Side-chain substitutions in a minibinder against a Paenibacillus GRAM domain-containing protein

The target was a GRAM domain-containing protein from Paenibacillus, possibly represented here by a single domain. Its site comprised several strands and the adjoining loops, which presented a mixture of aromatic, aliphatic and polar side chains.

Target sequence: MGINLNNQVFRYEGQVNYVKNFKEQSTGKLQITEDYLLFESYKVTMNQETFRIKLDEIQKIEKQKSFYIIPDKLKIYLKNNKEYVITTWDQEKIYKTLNRIK

The starting design was a helical minibinder of 85 residues: NIIKEIIKILKTIVEILKKYVEKEEEEEDEDEKGKAVKAINALDIAVNILEEKVDEGEEDEDFIFMLYSVLNLFYLFILTFFPSN

This is the structural model for those sequences.
Amino acid sequence: MGINLNNQVFRYEGQVNYVKNFKEQSTGKLQITEDYLLFESYKVTMNQETFRIKLDEIQKIEKQKSFYIIPDKLKIYLKNNKEYVITTWDQEKIYKTLNRIK
Amino acid sequence: NIIKEIIKILKTIVEILKKYVEKEEEEEDEDEKGKAVKAINALDIAVNILEEKVDEGEEDEDFIFMLYSVLNLFYLFILTFFPSN
Repeated sequence: MGINLNNQVFRYEGQVNYVKNFKEQSTGKLQITEDYLLFESYKVTMNQETFRIKLDEIQKIEKQKSFYIIPDKLKIYLKNNKEYVITTWDQEKIYKTLNRIK
Repeated sequence: NIIKEIIKILKTIVEILKKYVEKEEEEEDEDEKGKAVKAINALDIAVNILEEKVDEGEEDEDFIFMLYSVLNLFYLFILTFFPSN
């Protein structure tokens, strides 16, 4: 992190659900800077999740629908074949933000 | 049937949220209002799908995960469009 993250402008900040699998979801804050996508869950549970993705490690971002009708899901594919799934009521804005920067 | 009661509660919540979102029409950013309207309409459709499955007796494992996902989307709706703190 060559740029001071404490002073970086957030390109996006909002609430999302992180979908680890169909049975495990956590709600938290998503922040997108110029270099990183950051998630930190709000709940203190056995499923508490925090992750950080360098934007240059993202290979592909795919829009999907939950329940076959709700356009809320984003799948983030990393170059190392790892995948992250989030749901959001702000799908298009997050999608455009990630595609513009990465 | 407890699941039927849950569905009734969700339908009531949808109606309350629709009225609240429309009541805020003149006080809110039009883009944010548009997202909230689209979101609550999508939740309305999802709840109707769940209700149909209950009426047809299709409360299997897939139904439970659909209900769980819909409940999380309701929670996210509240956090997204009614932030506090």

All structures and binding outcomes described here were computed, and none was measured.

In the starting model, the binder's second helix lay against target I69, I70 and W89, and its K35 formed a salt bridge with target D90. The third helix ran from target F22 across the strands to target W89. Each variant was made from the working design, meaning the best design up to that point. Below, target residues are labelled as such, and all others belong to the binder.

1. L50Y, F65M, Y68R and L73Y were predicted to make the binder far looser than the starting design. F65 had rested on target F22, Y68 on target K23 and Q25, and L73 among target I70, D72 and W89, while L50 had no steady partner. The variant could not be placed reliably, so the responsible substitution remained unknown.

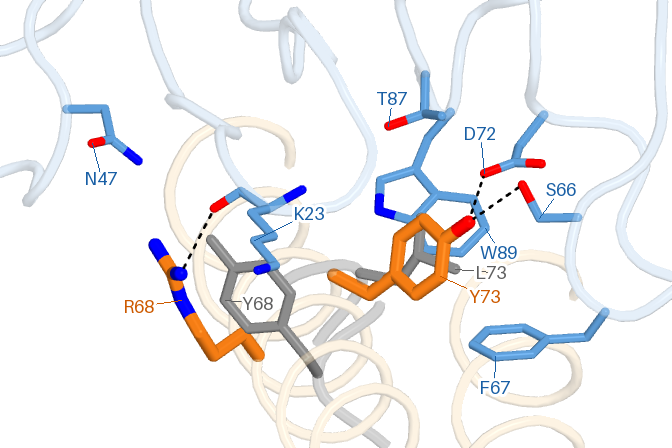
L73Y and Y68R near target K23, F67, D72 and W89, with old side chains in gray, new ones in orange and target residues in blue. The close-ups each come from a single predicted structure, whose polar contacts are dashed; the text follows the consensus of the predictions, so the two can differ.

2. The computed binding outcome for A46N, L50A, N72D and T80N, against the starting design, was a large loss. N72 had made a backbone hydrogen bond with target N17, whereas A46 and T80 had only grazed the site. No dependable pose emerged, although added charge and polarity on a partly buried face may have been costly.

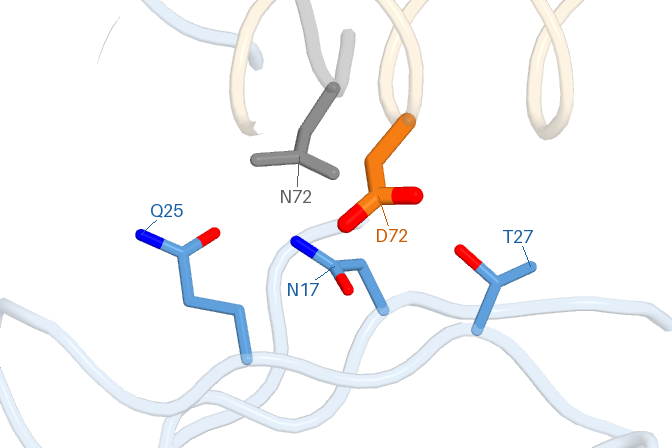
N72D beside target N17, Q25 and T27.

3. The complex bearing Y20F and E51D was predicted to be tighter than the starting complex, and this variant became the working design. Neither position, in the first and second helices respectively, touched the target steadily before or after. T80 gained packing against target W89, but the contacts did not explain how these conservative substitutions helped.

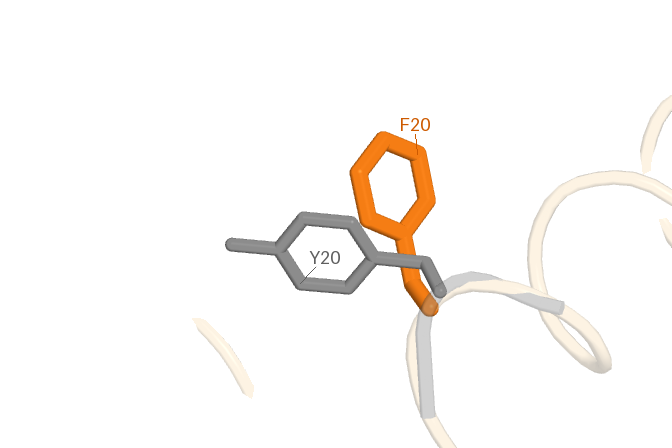
Y20F, with no target residue close enough to be drawn.

4. The Y68F, L73F, Y75L and L76Q variant was expected to bind far more weakly than the working design. Y68 had hydrogen bonded to the backbone of target Q25, and L76 had nestled among target Q15, V16, T88 and W89. Removing the tyrosine hydroxyl or burying a polar amide could have hurt, but no credible pose was available to examine.

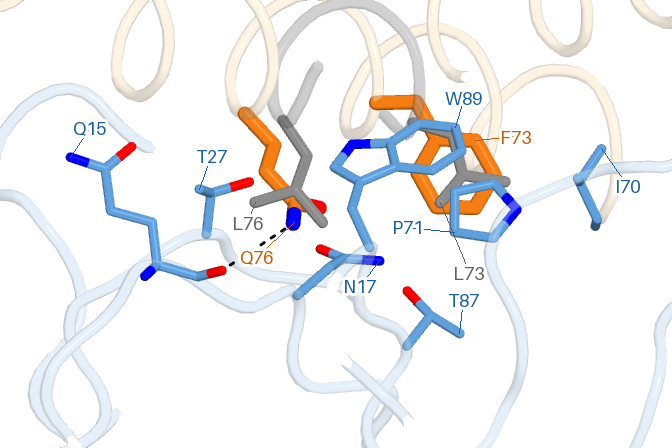
L76Q and L73F near target Q15, N17, I70 and W89.

5. E61S, F65M, Y75L and N85M made the binder looser than the working design in the prediction. S61 lost the glutamate's contact with target F22, M65 kept target F22 but not F67, and L75 scarcely reached target T27. Position 85 stayed out of contact. Thinner packing along the third helix probably outweighed the contacts gained elsewhere.

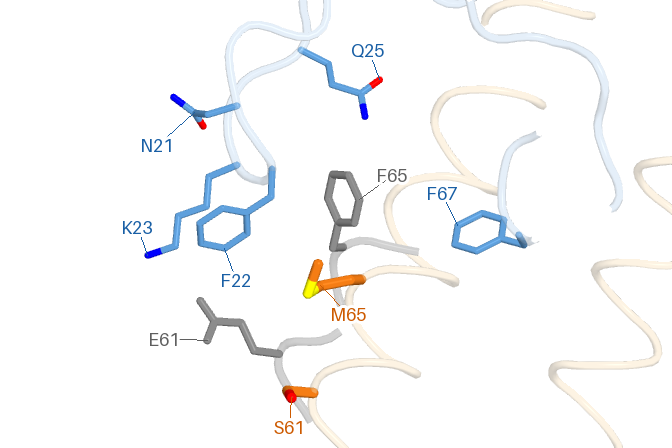
F65M and E61S near target F22, K23 and F67.

6. For S69L, L79H, F81N and N85L, the modelled outcome was a large loss of binding relative to the working design. S69 had hydrogen bonded to target Q25, L79 had met target Q15 and Y42, and F81 had covered target W89. Exchanging polar and nonpolar character plausibly mismatched these partners, though the variant's placement was uncertain.

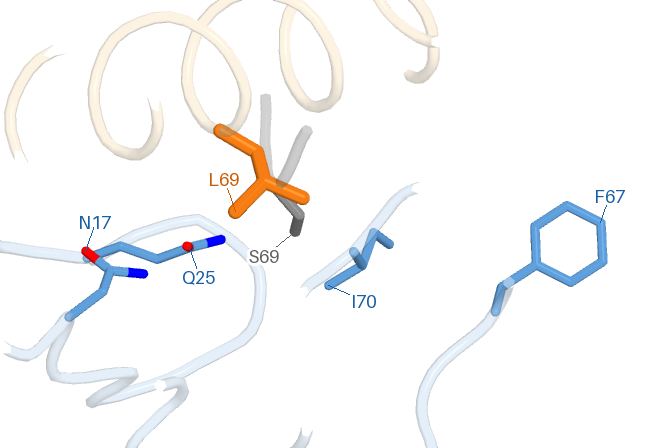
S69L beside target N17, Q25, F67 and I70.

7. With A42T, S69D, Y75R and L79F, the complex was computed to be tighter than with the working design, and all four were carried forward. T42 added target W89 to its contact with target I70. D69 kept the hydrogen bond to target Q25 and gained a salt bridge with target K73, despite the like charge of target D72 nearby. R75 replaced packing on target T27 with hydrogen bonds to that residue and the backbone of target Q25. F79 lay on target T27, Y42 and V44, where leucine had met target Q15 and Y42. Better polar pairing and broader packing may both have contributed.

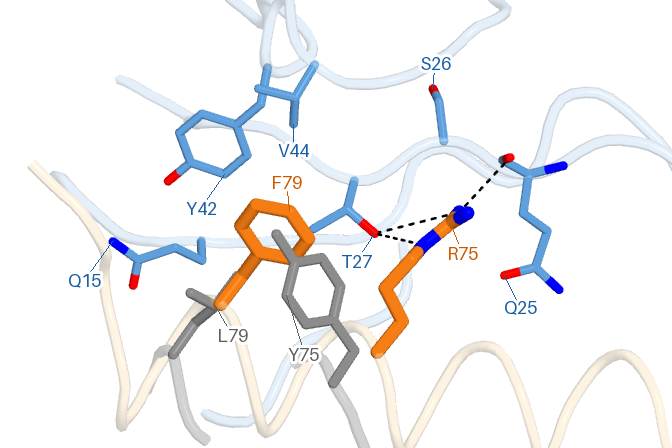
L79F and Y75R near target Q25, T27, Y42 and V44.

8. Far weaker binding than the new working design was predicted for the A39W, F77L, F79M and F81Y variant. W39 extended from target W89 to I70 and P71, and positions 77 and 81 still touched target W89. However, M79 lost target V44, and T42, L43 and I45 each lost packing, suggesting that the bulky tryptophan displaced the second helix.

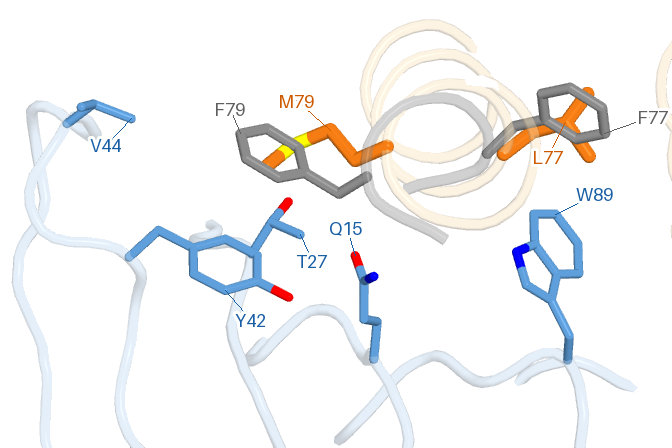
F79M and F77L near target T27, Y42, V44 and W89.

9. V70P and L76E were expected to make the binder much looser than the working design. V70 had touched target F67, and L76 had occupied the patch formed by target Q15, V16, N17, T87 and W89. No reliable complex was obtained. Proline disrupts helical hydrogen bonding and a carboxylate is costly to bury, so either might have sufficed.

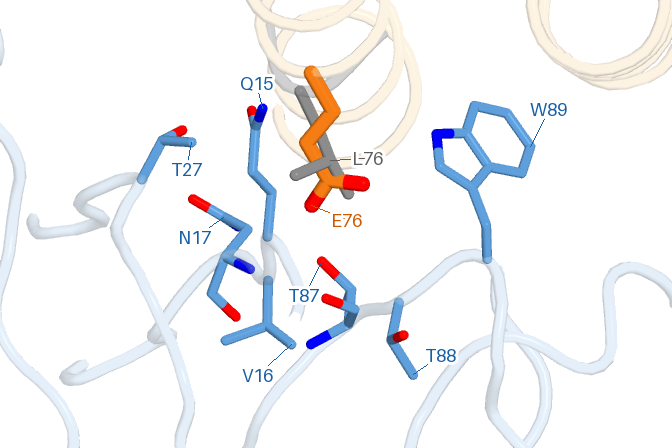
L76E among target Q15, V16, N17, T87 and W89.

10. The predicted binding outcome for F65Y, Y68I, L73M and F79L was a large loss against the working design. I68 touched only target F22, forfeiting the tyrosine's hydrogen bonds to the backbone of target K23 and Q25. Y65 lost target K23 and L79 lost target V44, while M73 retained target W89. The smaller side chains at 68 and 79 perhaps lacked the necessary reach.

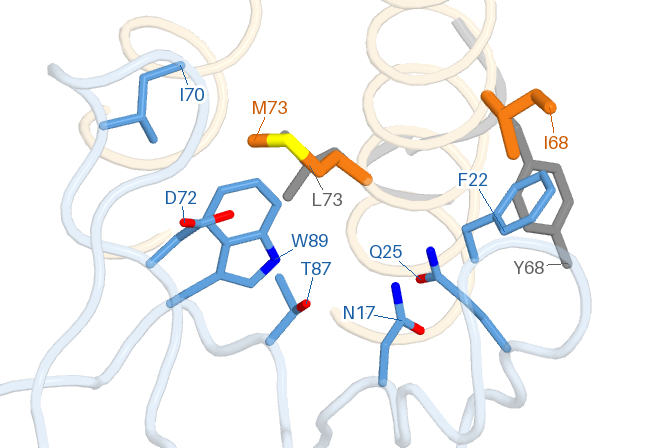
L73M and Y68I near target F22, Q25, D72 and W89.

11. The complex carrying F65M, D69E, L76I and F81L was modelled as far looser than that of the working design. Although charge and hydrophobic character were conserved, no trustworthy pose resulted. Shape may therefore have mattered where L76 and F81 had met target W89, or where D69 had paired with target K73.

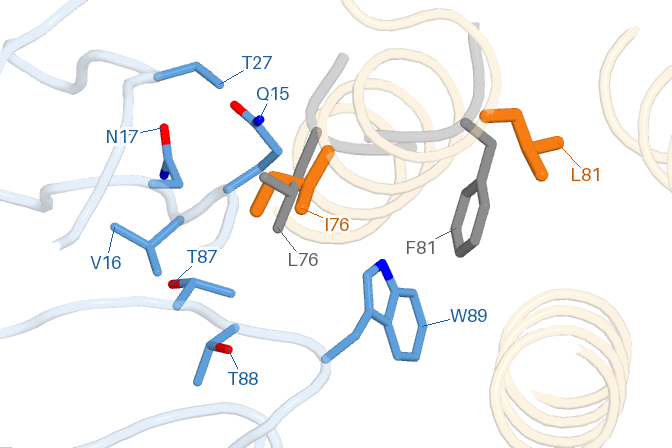
L76I and F81L near target Q15, N17, T87 and W89.

12. The T42V, L43S, I49M and L76V variant was predicted to bind much more weakly than the working design. T42, L43 and L76 had all contacted target W89, and I49 had lain on target F67 and I69. The new arrangement was unresolved, but the shorter serine and valine could have left target W89 poorly covered.

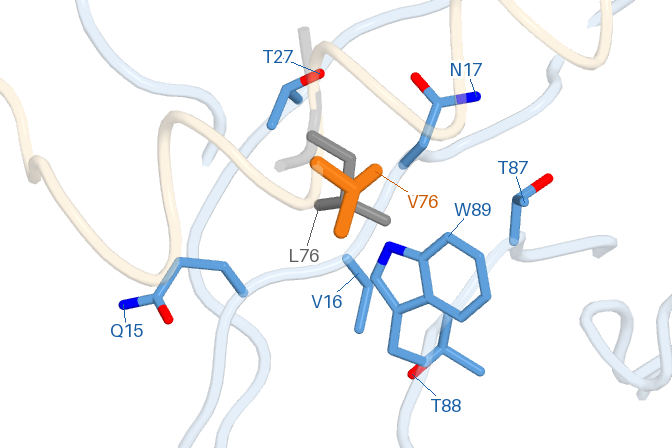
L76V among target Q15, V16, N17 and W89.

13. By computation, Y68I, D69E, L73N and L76E made the binder far looser than the working design. Two leucines that had touched target W89 became polar, and the tyrosine bonded to the backbone of target K23 and Q25 was removed. Both packing and hydrogen bonding presumably suffered, although no convincing pose was found.

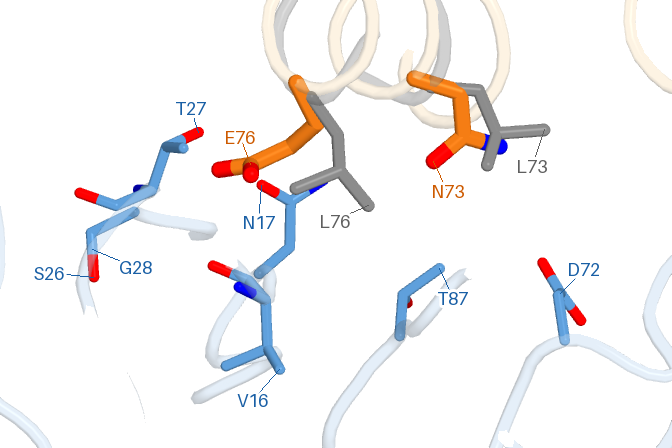
L76E and L73N, laid onto the earlier design's pose, near target V16, N17, D72 and T87.

14. Compared with the working design, the computed result for F65L, D69E, L73I and R75S was a large loss of binding. E69 preserved the bonds to target Q25 and K73, and I73 touched target P71 as well as W89. L65 lost target K23, however, and S75 bonded to target T27 without reaching the backbone of target Q25. L43, I45 and I49 also lost packing, which suggested a less well seated second helix.

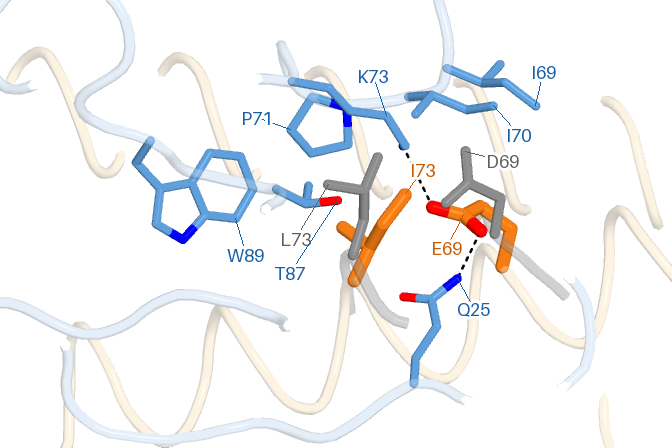
D69E and L73I near target Q25, P71, K73 and W89.

15. The complex bearing K38R, F65E, V70T and L73H was predicted to be tighter than that of the working design, and all four substitutions were retained. Where leucine had touched only target W89, H73 also met target F67 and T87 and hydrogen bonded to target D72. E65 kept target F22 but lost K23, T70 kept target F67, and position 38 still had no steady partner. Elsewhere, I49 and K53 engaged target Y68. A ring able both to pack and to donate a hydrogen bond seemed suited to this mixed surface, but L73H was not tested alone.

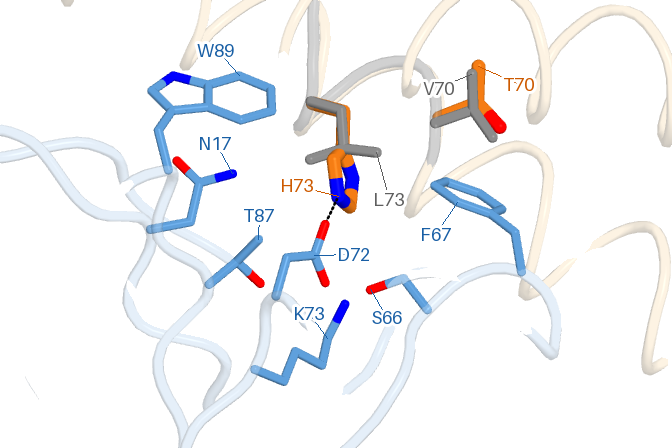
L73H and V70T near target F67, D72, T87 and W89.

16. The L43N, D60G, E65K and D69E variant was expected to show far weaker binding than the new working design. N43 and G60 made no steady contact, and K65 still touched target F22. E69 kept the salt bridge with target K73, but its hydrogen bond moved from target Q25 to S66. I49 and K53 both released target Y68, so a shift against that loop may have contributed.

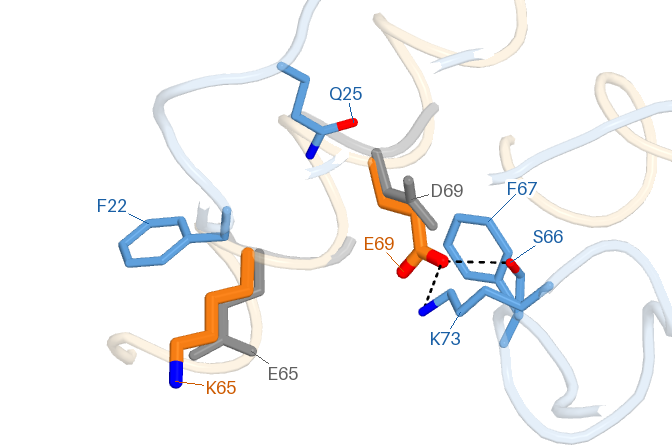
D69E and E65K near target F22, Q25, S66 and K73.

17. I13L and A46G were predicted to make the binder neither tighter nor looser than the working design, and were not adopted. Position 13 had no steady target contact in either form. G46 only brushed target F67, against which alanine had packed, and D69 lost its contact with that ring. These contacts apparently counted for little.

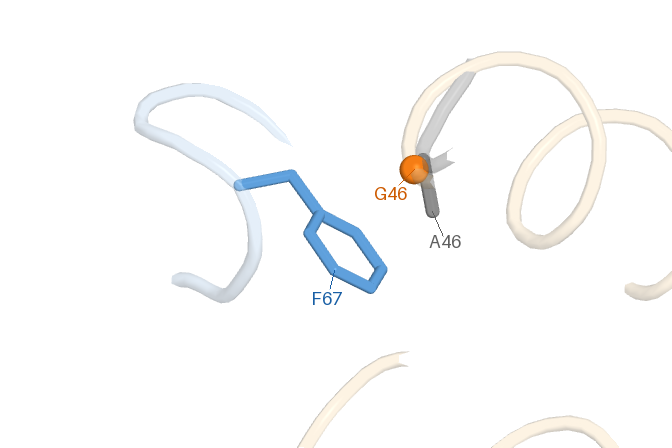
A46G beside target F67.

18. The modelled binding outcome for L43Q, K53E, R75H and F77H was a large loss relative to the working design. K53 had hydrogen bonded to target Y68 and R75 to target Q25 and T27, while F77 and, marginally, L43 had touched target W89. Histidine may have lacked arginine's reach or phenylalanine's hydrophobicity, but the pose was too uncertain to tell.

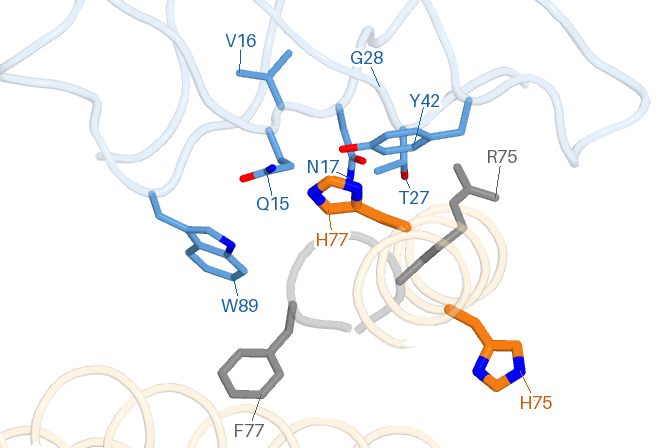
R75H and F77H, laid onto the earlier design's pose, near target N17, T27, Y42 and W89.

19. With L43Y, I64F, E65Q and L76M, the complex was expected to be far looser than with the working design. L43 and I64 had only skimmed target W89 and F22, respectively, whereas L76 had sat closely against the strands. Added bulk at the margins or a poorer fit at 76 could explain why no reliable pose formed.

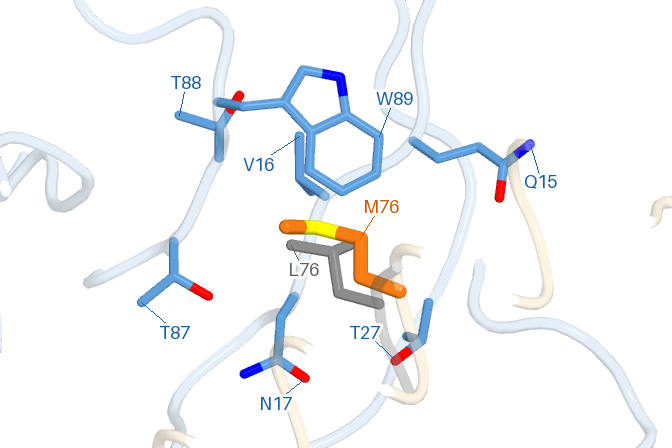
L76M among target Q15, V16, N17, T87 and W89.

The best design overall was variant 15, which had a confidently modelled interface and was predicted to bind far better than the starting design. It carried Y20F, K38R, A42T, E51D, F65E, S69D, V70T, L73H, Y75R and L79F.

Final sequence: NIIKEIIKILKTIVEILKKFVEKEEEEEDEDEKGKAVRAINTLDIAVNILDEKVDEGEEDEDFIEMLYDTLNHFRLFIFTFFPSN

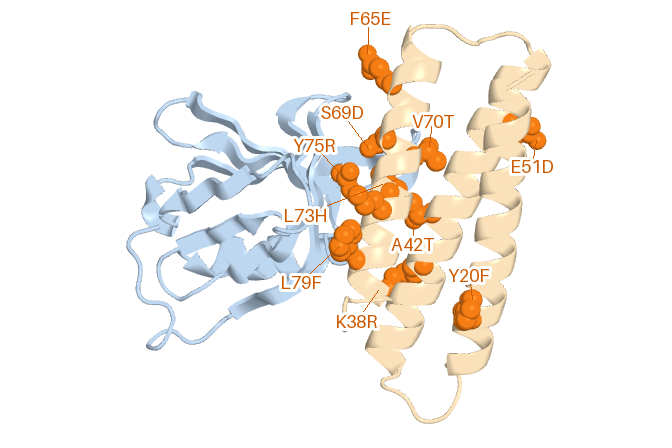
The whole final complex, with the target in pale blue, the binder in pale orange and side chains that differ from the start as orange spheres.

Taken together, the predictions favored a binder that surrounded target W89 and covered target F67 through I70, with polar groups placed where they had partners. On the second helix, this meant compact A39 and T42 against target W89, aliphatic I45 and I49 along the hydrophobic stretch, and K35 and K53 reaching target D90 and Y68. On the third, it meant leucine at 76 against the strands, phenylalanines at 77 and 81 on target W89, and another at 79 spanning target T27, Y42 and V44. The favored polar side chains were aspartate at 69 for target Q25 and K73, histidine at 73 for target D72, and arginine at 75 for target Q25 and T27, alongside the binder's original Y68 and N72. Position 65 did not require an aromatic ring.

The predictions most consistently disfavored variants that replaced L76: glutamine, glutamate, isoleucine, valine and methionine each accompanied the loss of a reliable pose. Variants that lengthened D69 to glutamate, replaced the binder's Y68 or F81, or introduced tryptophan at 39 or proline at 70 also fared much worse. Because every substitution was made alongside others, these preferences were inferred from combinations and were not established for single residues.